The target was a DUF6406 domain-containing protein from Streptomyces.

Target sequence: MAGGVSVSYWLGEKTHQESLYDDWVNSMAAEVLLRNGVPAKRDGVRFIVRSVHLPEGLPVSVDLVVVTDQERDHLLGIGDTFPVREETWVLDRVENLPTLDWRVVLRKVE

Starting binder sequence: QRYYEFALGDGSVLNISPALARKYPRFFAEGEFDDEEDLLRAFRAMGDEEALRRLREAIRERRARKAAQ

Here is the predicted structure of the unmutated complex.
């Protein structure tokens, strides 16, 4: 079955070393990776890329939906910022264009 | 095969139509949702009203199956 199985990345019990790595990444990265068709959730915020537009001769633009208690739509170019609660985030890059296996990377500005 | 099983974090299992699963294969293969409300909020944001209708039908069918037991 290609769908219908929510295979969480069940990593079993975290080791002390894995916990330190996770803490390090969370304190630094503040990046959210969104694969085509896969929403991401972080700290109670859901991020959804509705579409990625790559018109000939024009910069890429991303239709992003940010879901907290409300839904807010953003049409973003690379480097554009958008609010998430009291934080500012930026559309950092889009990888693997022009393929259908693209990835959108969002980064918290702080 | 009339449906694909999709498990939520709360243990609920939805029967997703083949058409819905084919249109959004990564969503259902890789998406993680706590419960039906979480799933609906994320899927509504995708902006496909017909697909959302089909998802709501799957939820209603699950609820009907549980009520019959």
């Amino acid at each position: 079955m290609a769908g219908g199985v929510s295979v969480s990345y069940w990593l079993g019990e975290k080791t002390h070393q894995e916990s330190l790595y996770d803490d390090w990444v969370n304190s630094m990265a503040a990046e959210v990776l969104l694969r085509n068709g896969v929403p991401a959730k972080r700290d109670g915020v859901r991020f959804i890329v509705r579409s990625v537009h790559l018109p000939e001769g024009l910069p890429v633009s991303v239709d992003l939906v940010v879901v907290t208690d409300q839904e807010r739509d953003h049409l973003l170019g690379i480097g554009d910022t958008f609010p998430v609660r009291e934080e500012t985030w930026v559309l950092d890059r889009v990888e693997n264009l022009p393929t259908l296996d693209w990835r959108v990377v969002l980064r918290k500005v702080e | 095969q009339r449906y694909y099983e999709f498990a939520l974090g709360d243990g609920s299992v939805l029967n997703i139509s083949p058409a819905l699963a084919r249109k959004y294969p990564r969503f259902f293969a890789e998406g993680e949702f706590d419960d039906e409300e979480d799933l609906l909020r994320a899927f509504r944001a995708m902006g496909d009203e017909e697909a959302l209708r089909r998802l709501r039908e799957a939820i209603r069918e699950r609820r009907a199956r549980k009520a019959a037991q």

Nothing here rests on binding measurements; every structure and outcome is a prediction.

The first design changed the binder's Ala42 to Thr and Gly47 to Gln. Ala42, in helix 3, had packed on the target's Arg46, while Gly47, in the following loop, had only grazed Arg50. Swapping in the pair left a stronger predicted binder, which became the best design so far. The pose shifted, with Thr42 packing on the target's Pro39 and Ile48, and Gln47 on Arg50. The larger side chains probably filled empty space, though their contributions could not be separated here.

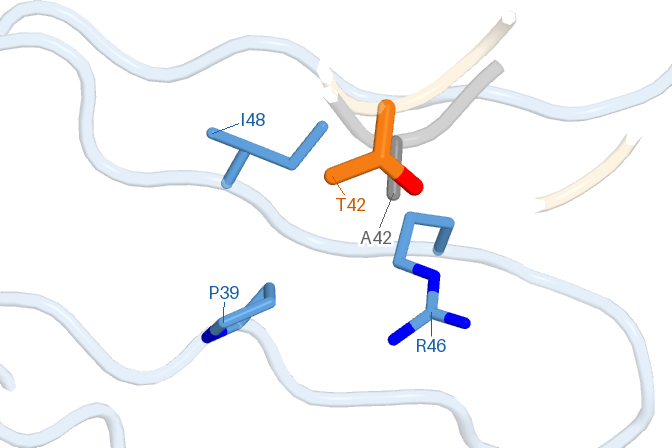
Ala42 to Thr beside the target's Pro39, Arg46 and Ile48, with the old side chain gray, the new one orange and target residues blue. Only one of the repeated predictions is pictured each time, with dashes for its possible hydrogen bonds; the description keeps to bonds found in a majority of the models.

The second design changed Arg26, in helix 2, to Ser. The arginine had hydrogen-bonded to the backbone of the target's Asn36, packed on Gly37 and Val38, and formed a salt bridge with Asp101. Predicted recognition of the target deteriorated, and Arg26 stayed. The variant could not be placed with confidence, perhaps because serine was too short to reach along this target loop.

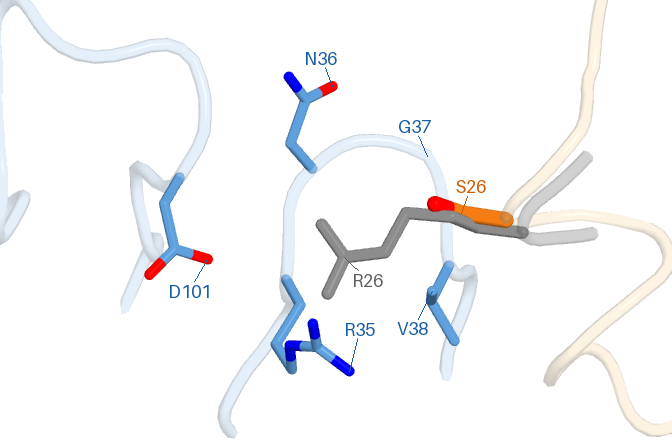
Arg26 to Ser, with the target's Arg35, Asn36, Gly37, Val38 and Asp101.

The third design returned Thr42, which packed on the target's Pro39 and Ile48, to Ala. Computed affinity fell, so Thr42 was kept. No reliable pose emerged. Because Gln47 was still present, this showed that the threonine mattered in its own right, probably because its branched side chain reached nonpolar surface that alanine covered poorly.

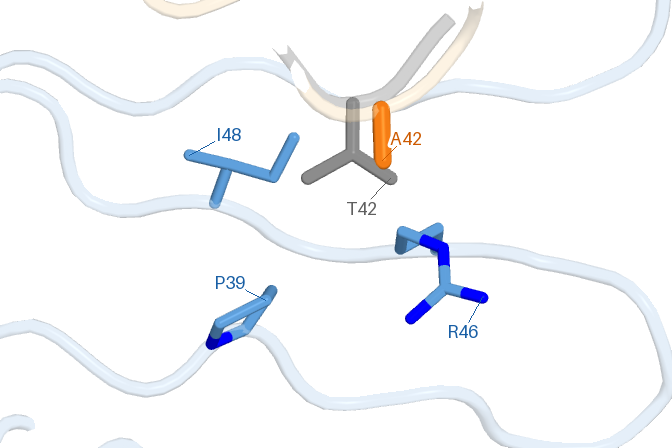
Thr42 to Ala, with the target's Pro39, Arg46 and Ile48.

The fourth design combined Arg2 to Glu, Gly31 to Ala and Ala45 to Leu. The first two were loop residues without steady target contacts. Ala45, in helix 3, had packed on the target's Val65 and hydrogen-bonded through its backbone to Arg50. Together the mutations gave a stronger predicted binder, and all were carried forward.

In a shifted pose, Glu2 stayed clear of the target, Ala31 brushed its Val38 and Pro39, and Leu45 added packing on Ile48 and Glu71. The binder's Arg44 gained a salt bridge to that glutamate, while its Phe27 lost a backbone hydrogen bond to the target's Gly37. No single mutation could be credited.

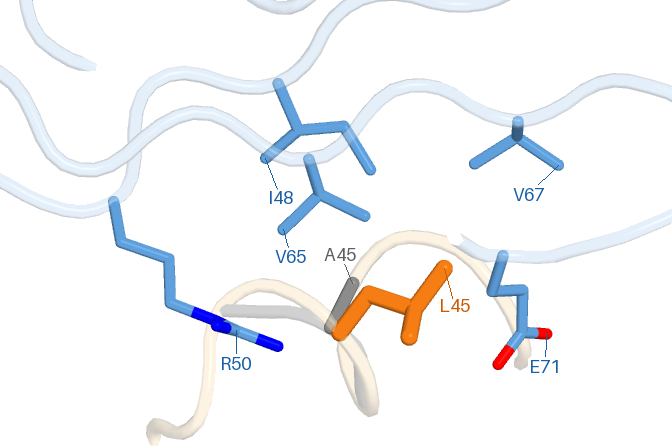
Ala45 to Leu near the target's Ile48, Arg50, Val65 and Glu71, with the old binder laid onto the new pose.

The fifth design changed Tyr4 to Phe and Glu30 to Pro. Tyr4, in strand 1, had packed on the target's Val7 and Trp10, and Glu30, in a loop, had lightly touched Lys14, Arg35 and Val38. Modelled recognition worsened, and neither was kept. Both new residues lacked steady contacts, and as the pose moved, the binder's Arg26 lost the target's Asp101 and Thr42 lost Ile48. Proline may have constrained the loop, but its effect was not isolated.

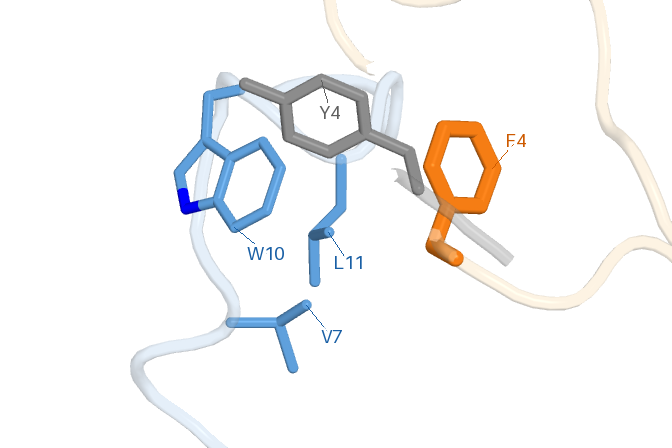
Tyr4 to Phe, with the target's Val7, Trp10 and Leu11.

The sixth design changed Phe33, a loop residue packed on the target's Arg46, to Tyr. Predicted affinity rose, making this the best design so far. Tyr33 kept the packing and added a hydrogen bond to the same arginine. The added hydroxyl apparently outweighed several losses nearby, including the salt bridge from the binder's Asp34 to the target's Lys41.

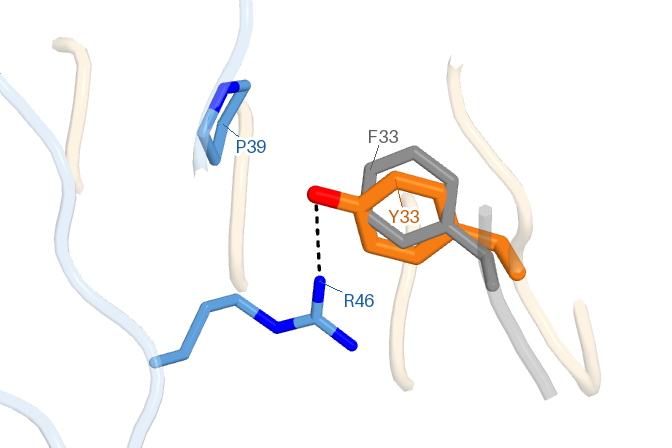
Phe33 to Tyr, with the target's Pro39 and Arg46.

The seventh design combined Phe27 to Tyr and Ala29 to Leu in helix 2 with Arg41 to Tyr in helix 3. Phe27 had packed on the target's Gly37 and Pro39, Ala29 had skimmed Gly12, and Arg41 had formed a salt bridge with Glu71. The result was a much weaker predicted binder, and it was set aside.

Tyr27 kept its packing and made a backbone hydrogen bond to the target's Gly37, Leu29 found no steady partner, and Tyr41 traded the salt bridge for a hydrogen bond. The pose shifted, and Tyr33 came away from the target's Arg46. That separation and the lost positive charge were both plausible causes.

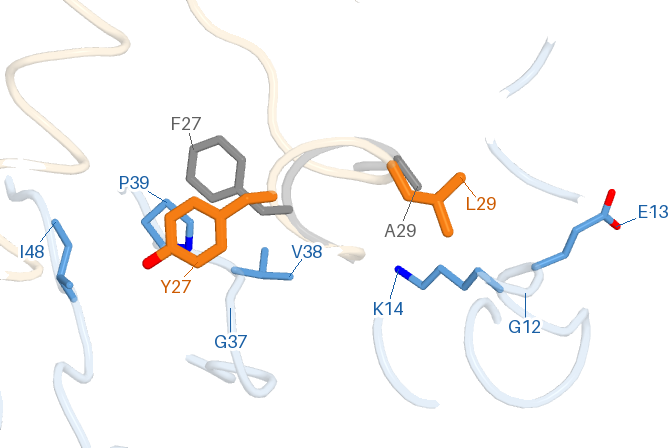
Phe27 to Tyr and Ala29 to Leu, with target residues including Gly12, Gly37 and Pro39.

The eighth design changed only Phe27, which lay on the target's Gly37 and Pro39, to Met. Recognition was predicted to decline, so Phe27 remained. Met27 touched the same residues and made the backbone hydrogen bond to Gly37, but the pose moved and Tyr33 lost its hydrogen bond to the target's Arg46. A flat, rigid ring may have seated the binder on this loop better than a flexible chain did.

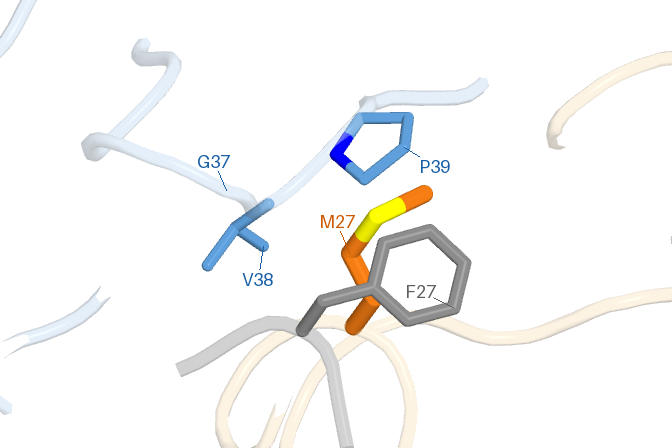
Phe27 to Met, with the target's Gly37, Val38 and Pro39.

The ninth design changed Tyr4, which by then had no steady target contact, to Ser. Computed affinity held about steady, and the best design so far kept its tyrosine. Ser4 made no lasting contact either, suggesting that this strand position contributed little in the current pose.

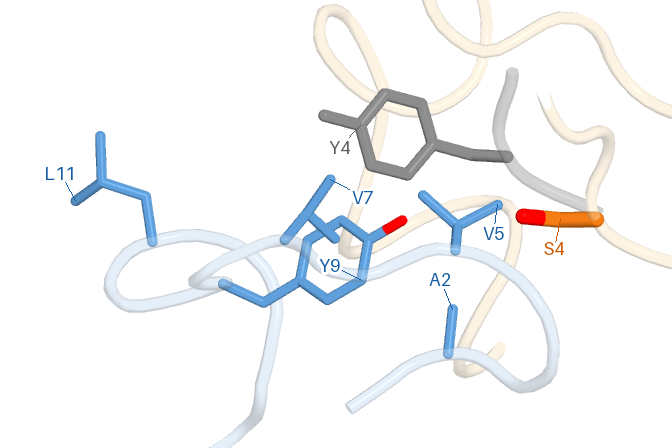
Tyr4 to Ser, with the target's Ala2, Val5, Val7, Tyr9 and Leu11.

The tenth design changed Tyr33, which packed on and hydrogen-bonded to the target's Arg46, to Trp. This swap left a weaker predicted binder and was dropped. Trp33 packed on the target's Pro39 and Arg46 but lacked the hydrogen bond. With both phenylalanine and tryptophan trailing tyrosine, the hydroxyl seemed more useful than extra ring surface.

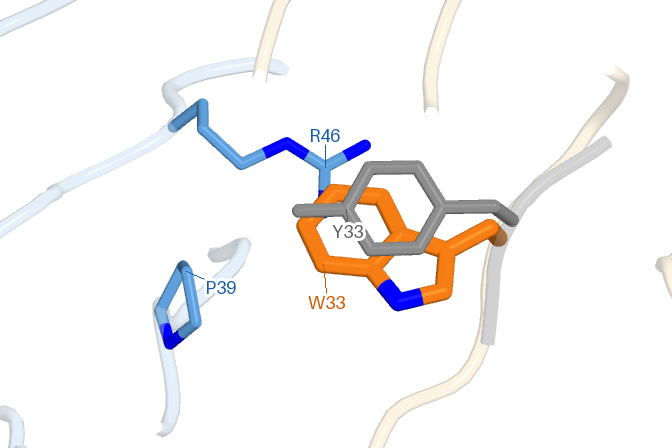
Tyr33 to Trp, with the target's Pro39 and Arg46.

The eleventh design returned Leu45 to Ala. The leucine had packed on the target's Ile48, Val65 and Glu71, with its backbone hydrogen-bonded to Arg50. Modelled recognition improved, and the mutation was carried forward. Ala45 kept the backbone bond and the Val65 contact.

As the pose shifted, the binder's Glu30 and Ala31 settled on the target's Val38 and Pro39. Arg26 gave up its salt bridge with the target's Asp101, but also moved off the like-charged Arg35 and bonded to the backbone of Asn36. The smaller side chain probably let the whole binder sit better, and the fourth design may have gained despite its leucine.

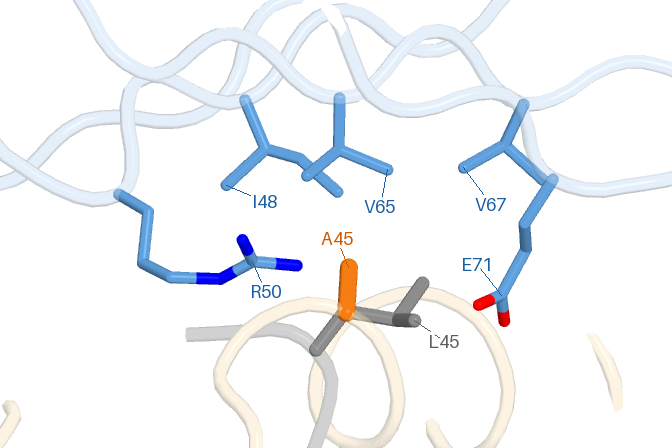
Leu45 to Ala, with the target's Ile48, Arg50, Val65, Val67 and Glu71.

The twelfth design changed Arg44, in helix 3, to Thr. The arginine had formed a salt bridge with the target's Glu71. Predicted affinity increased, giving a new best design so far. Thr44 hardly reached the glutamate, but the binder's Phe27 regained its backbone bond to the target's Gly37, Asp38 packed on Lys41, and Arg41 bonded to the backbone of Thr68. The salt bridge may have been worth less than the fit allowed by a shorter side chain.

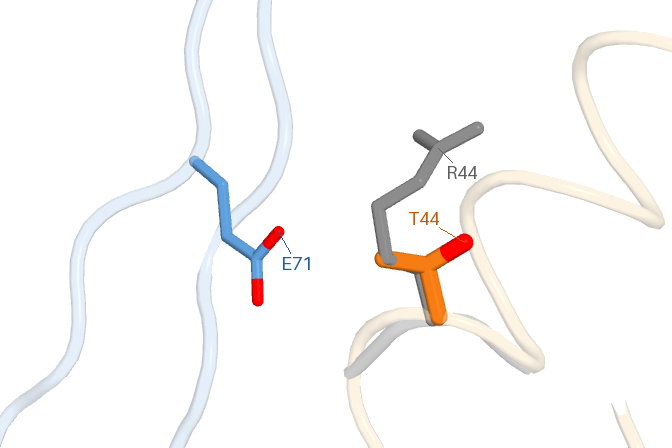
Arg44 to Thr beside the target's Glu71, with the old binder laid onto the new pose.

The thirteenth design changed the binder's Arg41 to Met. The arginine had packed on the target's Val67 and hydrogen-bonded to the backbone of Thr68 and Asp69. Swapping in methionine left a far weaker predicted binder, so Arg41 stayed. Met41 only brushed the target's Arg46 and Val67, and Phe27 lost its backbone bond to Gly37. Methionine has length but cannot donate side-chain hydrogen bonds, which likely removed an anchor.

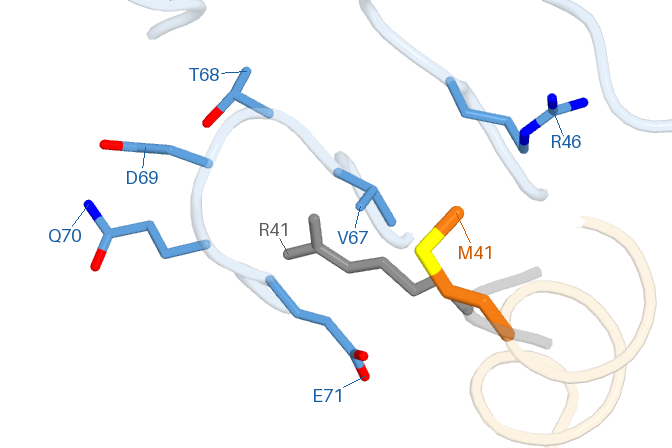
Arg41 to Met, with target residues including Arg46, Val67, Thr68 and Asp69.

The fourteenth design changed Asp34 to Leu and Ala45 to Glu. Asp34, in a loop, had formed a salt bridge with the target's Lys41, while Ala45 had packed on Ile48 and Val65 and kept its backbone bond to Arg50. Computed recognition deteriorated sharply, and both were discarded. No trustworthy pose was found. Removing a charge pair or pushing a carboxylate against nonpolar residues could each have been responsible.

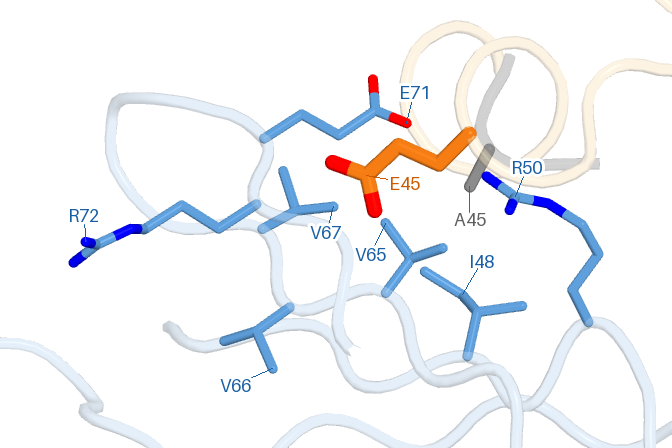
Ala45 to Glu near the target's Ile48, Arg50 and Val65, with the variant laid onto the earlier design's pose.

The fifteenth design changed the binder's Arg41 to Tyr, this time alone. The arginine had rested on the target's Val67 and bonded to the backbone of Thr68 and Asp69. Predicted affinity fell steeply, and the mutation was not kept. In a shifted pose, Tyr41 packed on Val67 and hydrogen-bonded to Glu71, but the bonds to the target's backbone were gone. As with methionine, a neutral side chain seemed unable to replace arginine's charged, hydrogen-bonding tip at this acidic patch.

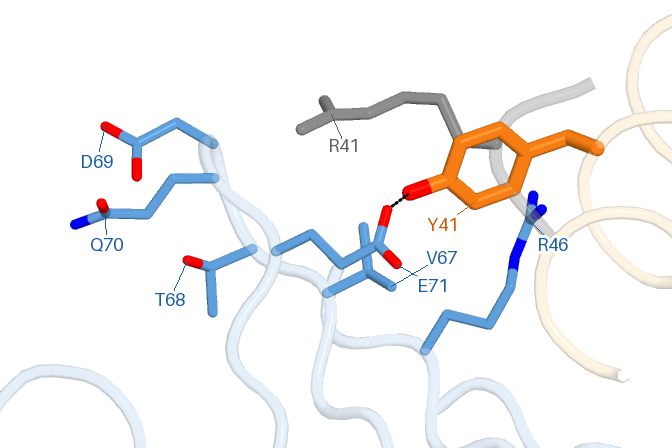
Arg41 to Tyr, with target residues including Val67, Thr68, Asp69 and Glu71.

The sixteenth design changed Asp38 to Ile and Ala45 to Phe, both in helix 3. Asp38 had formed salt bridges with the target's Lys41 and Arg46, and Ala45 had sat against Ile48 and Val65. The pair left a much weaker predicted binder and was rejected. Its placement on the target was uncertain. Isoleucine could not pair with the basic residues, and phenylalanine may have crowded a site where alanine had outdone leucine, but the effects were not separated.

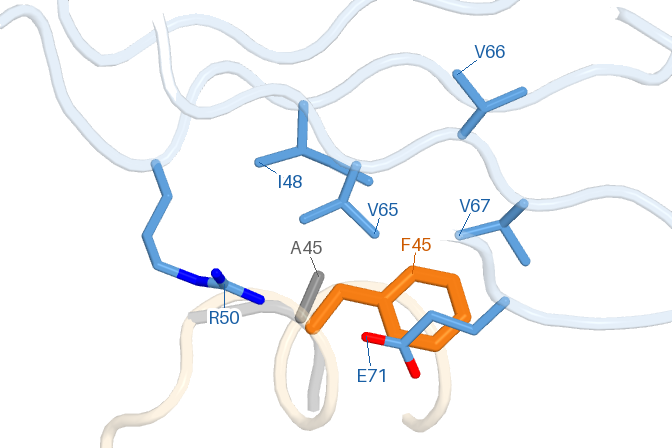
Ala45 to Phe near the target's Ile48, Arg50 and Val65, with the variant laid onto the earlier design's pose.

The twelfth design was the best overall, with a confidently modelled interface and a large predicted gain over the start. It carried Arg2 to Glu, Gly31 to Ala, Phe33 to Tyr, Ala42 to Thr, Arg44 to Thr and Gly47 to Gln.

Final binder sequence: QEYYEFALGDGSVLNISPALARKYPRFFAEAEYDDEEDLLRTFTAMQDEEALRRLREAIRERRARKAAQ

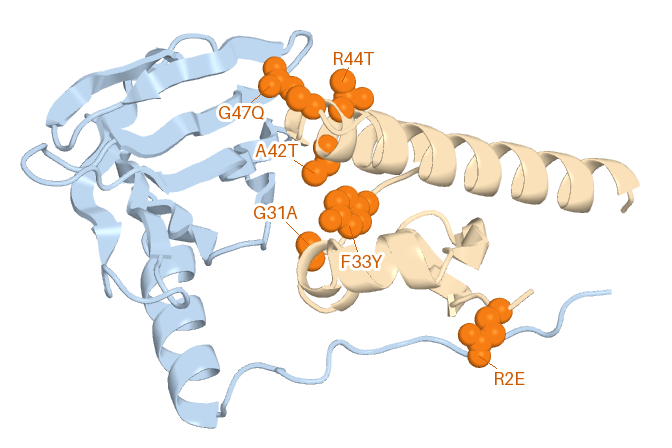
The final complex, with the target pale blue, the binder pale orange and side chains that differ from the start as orange spheres.

The predictions favored a binder that held the target's loop from Asn36 to Pro39 with a long Arg26 and a flat Phe27, while Thr42 covered the target's Pro39 and Ile48. Tyrosine was the preferred ring at binder position 33, against the target's Arg46, although its hydrogen bond did not persist in the final model. The acidic Asp34 and Asp38 complemented the target's Lys41 and Arg46, though neither was tested alone. On helix 3, the models favored Arg41 for bonding to the backbone of the target's Thr68 and Asp69, a short Thr44, and a small Ala45 against the target's Ile48 and Val65.

The predictions argued against neutral replacements for the binder's Arg41, shrinking Arg26 or Thr42, and adding bulk at position 45. Extra local contacts were no guarantee, since giving up leucine packing and an arginine salt bridge each improved predicted binding.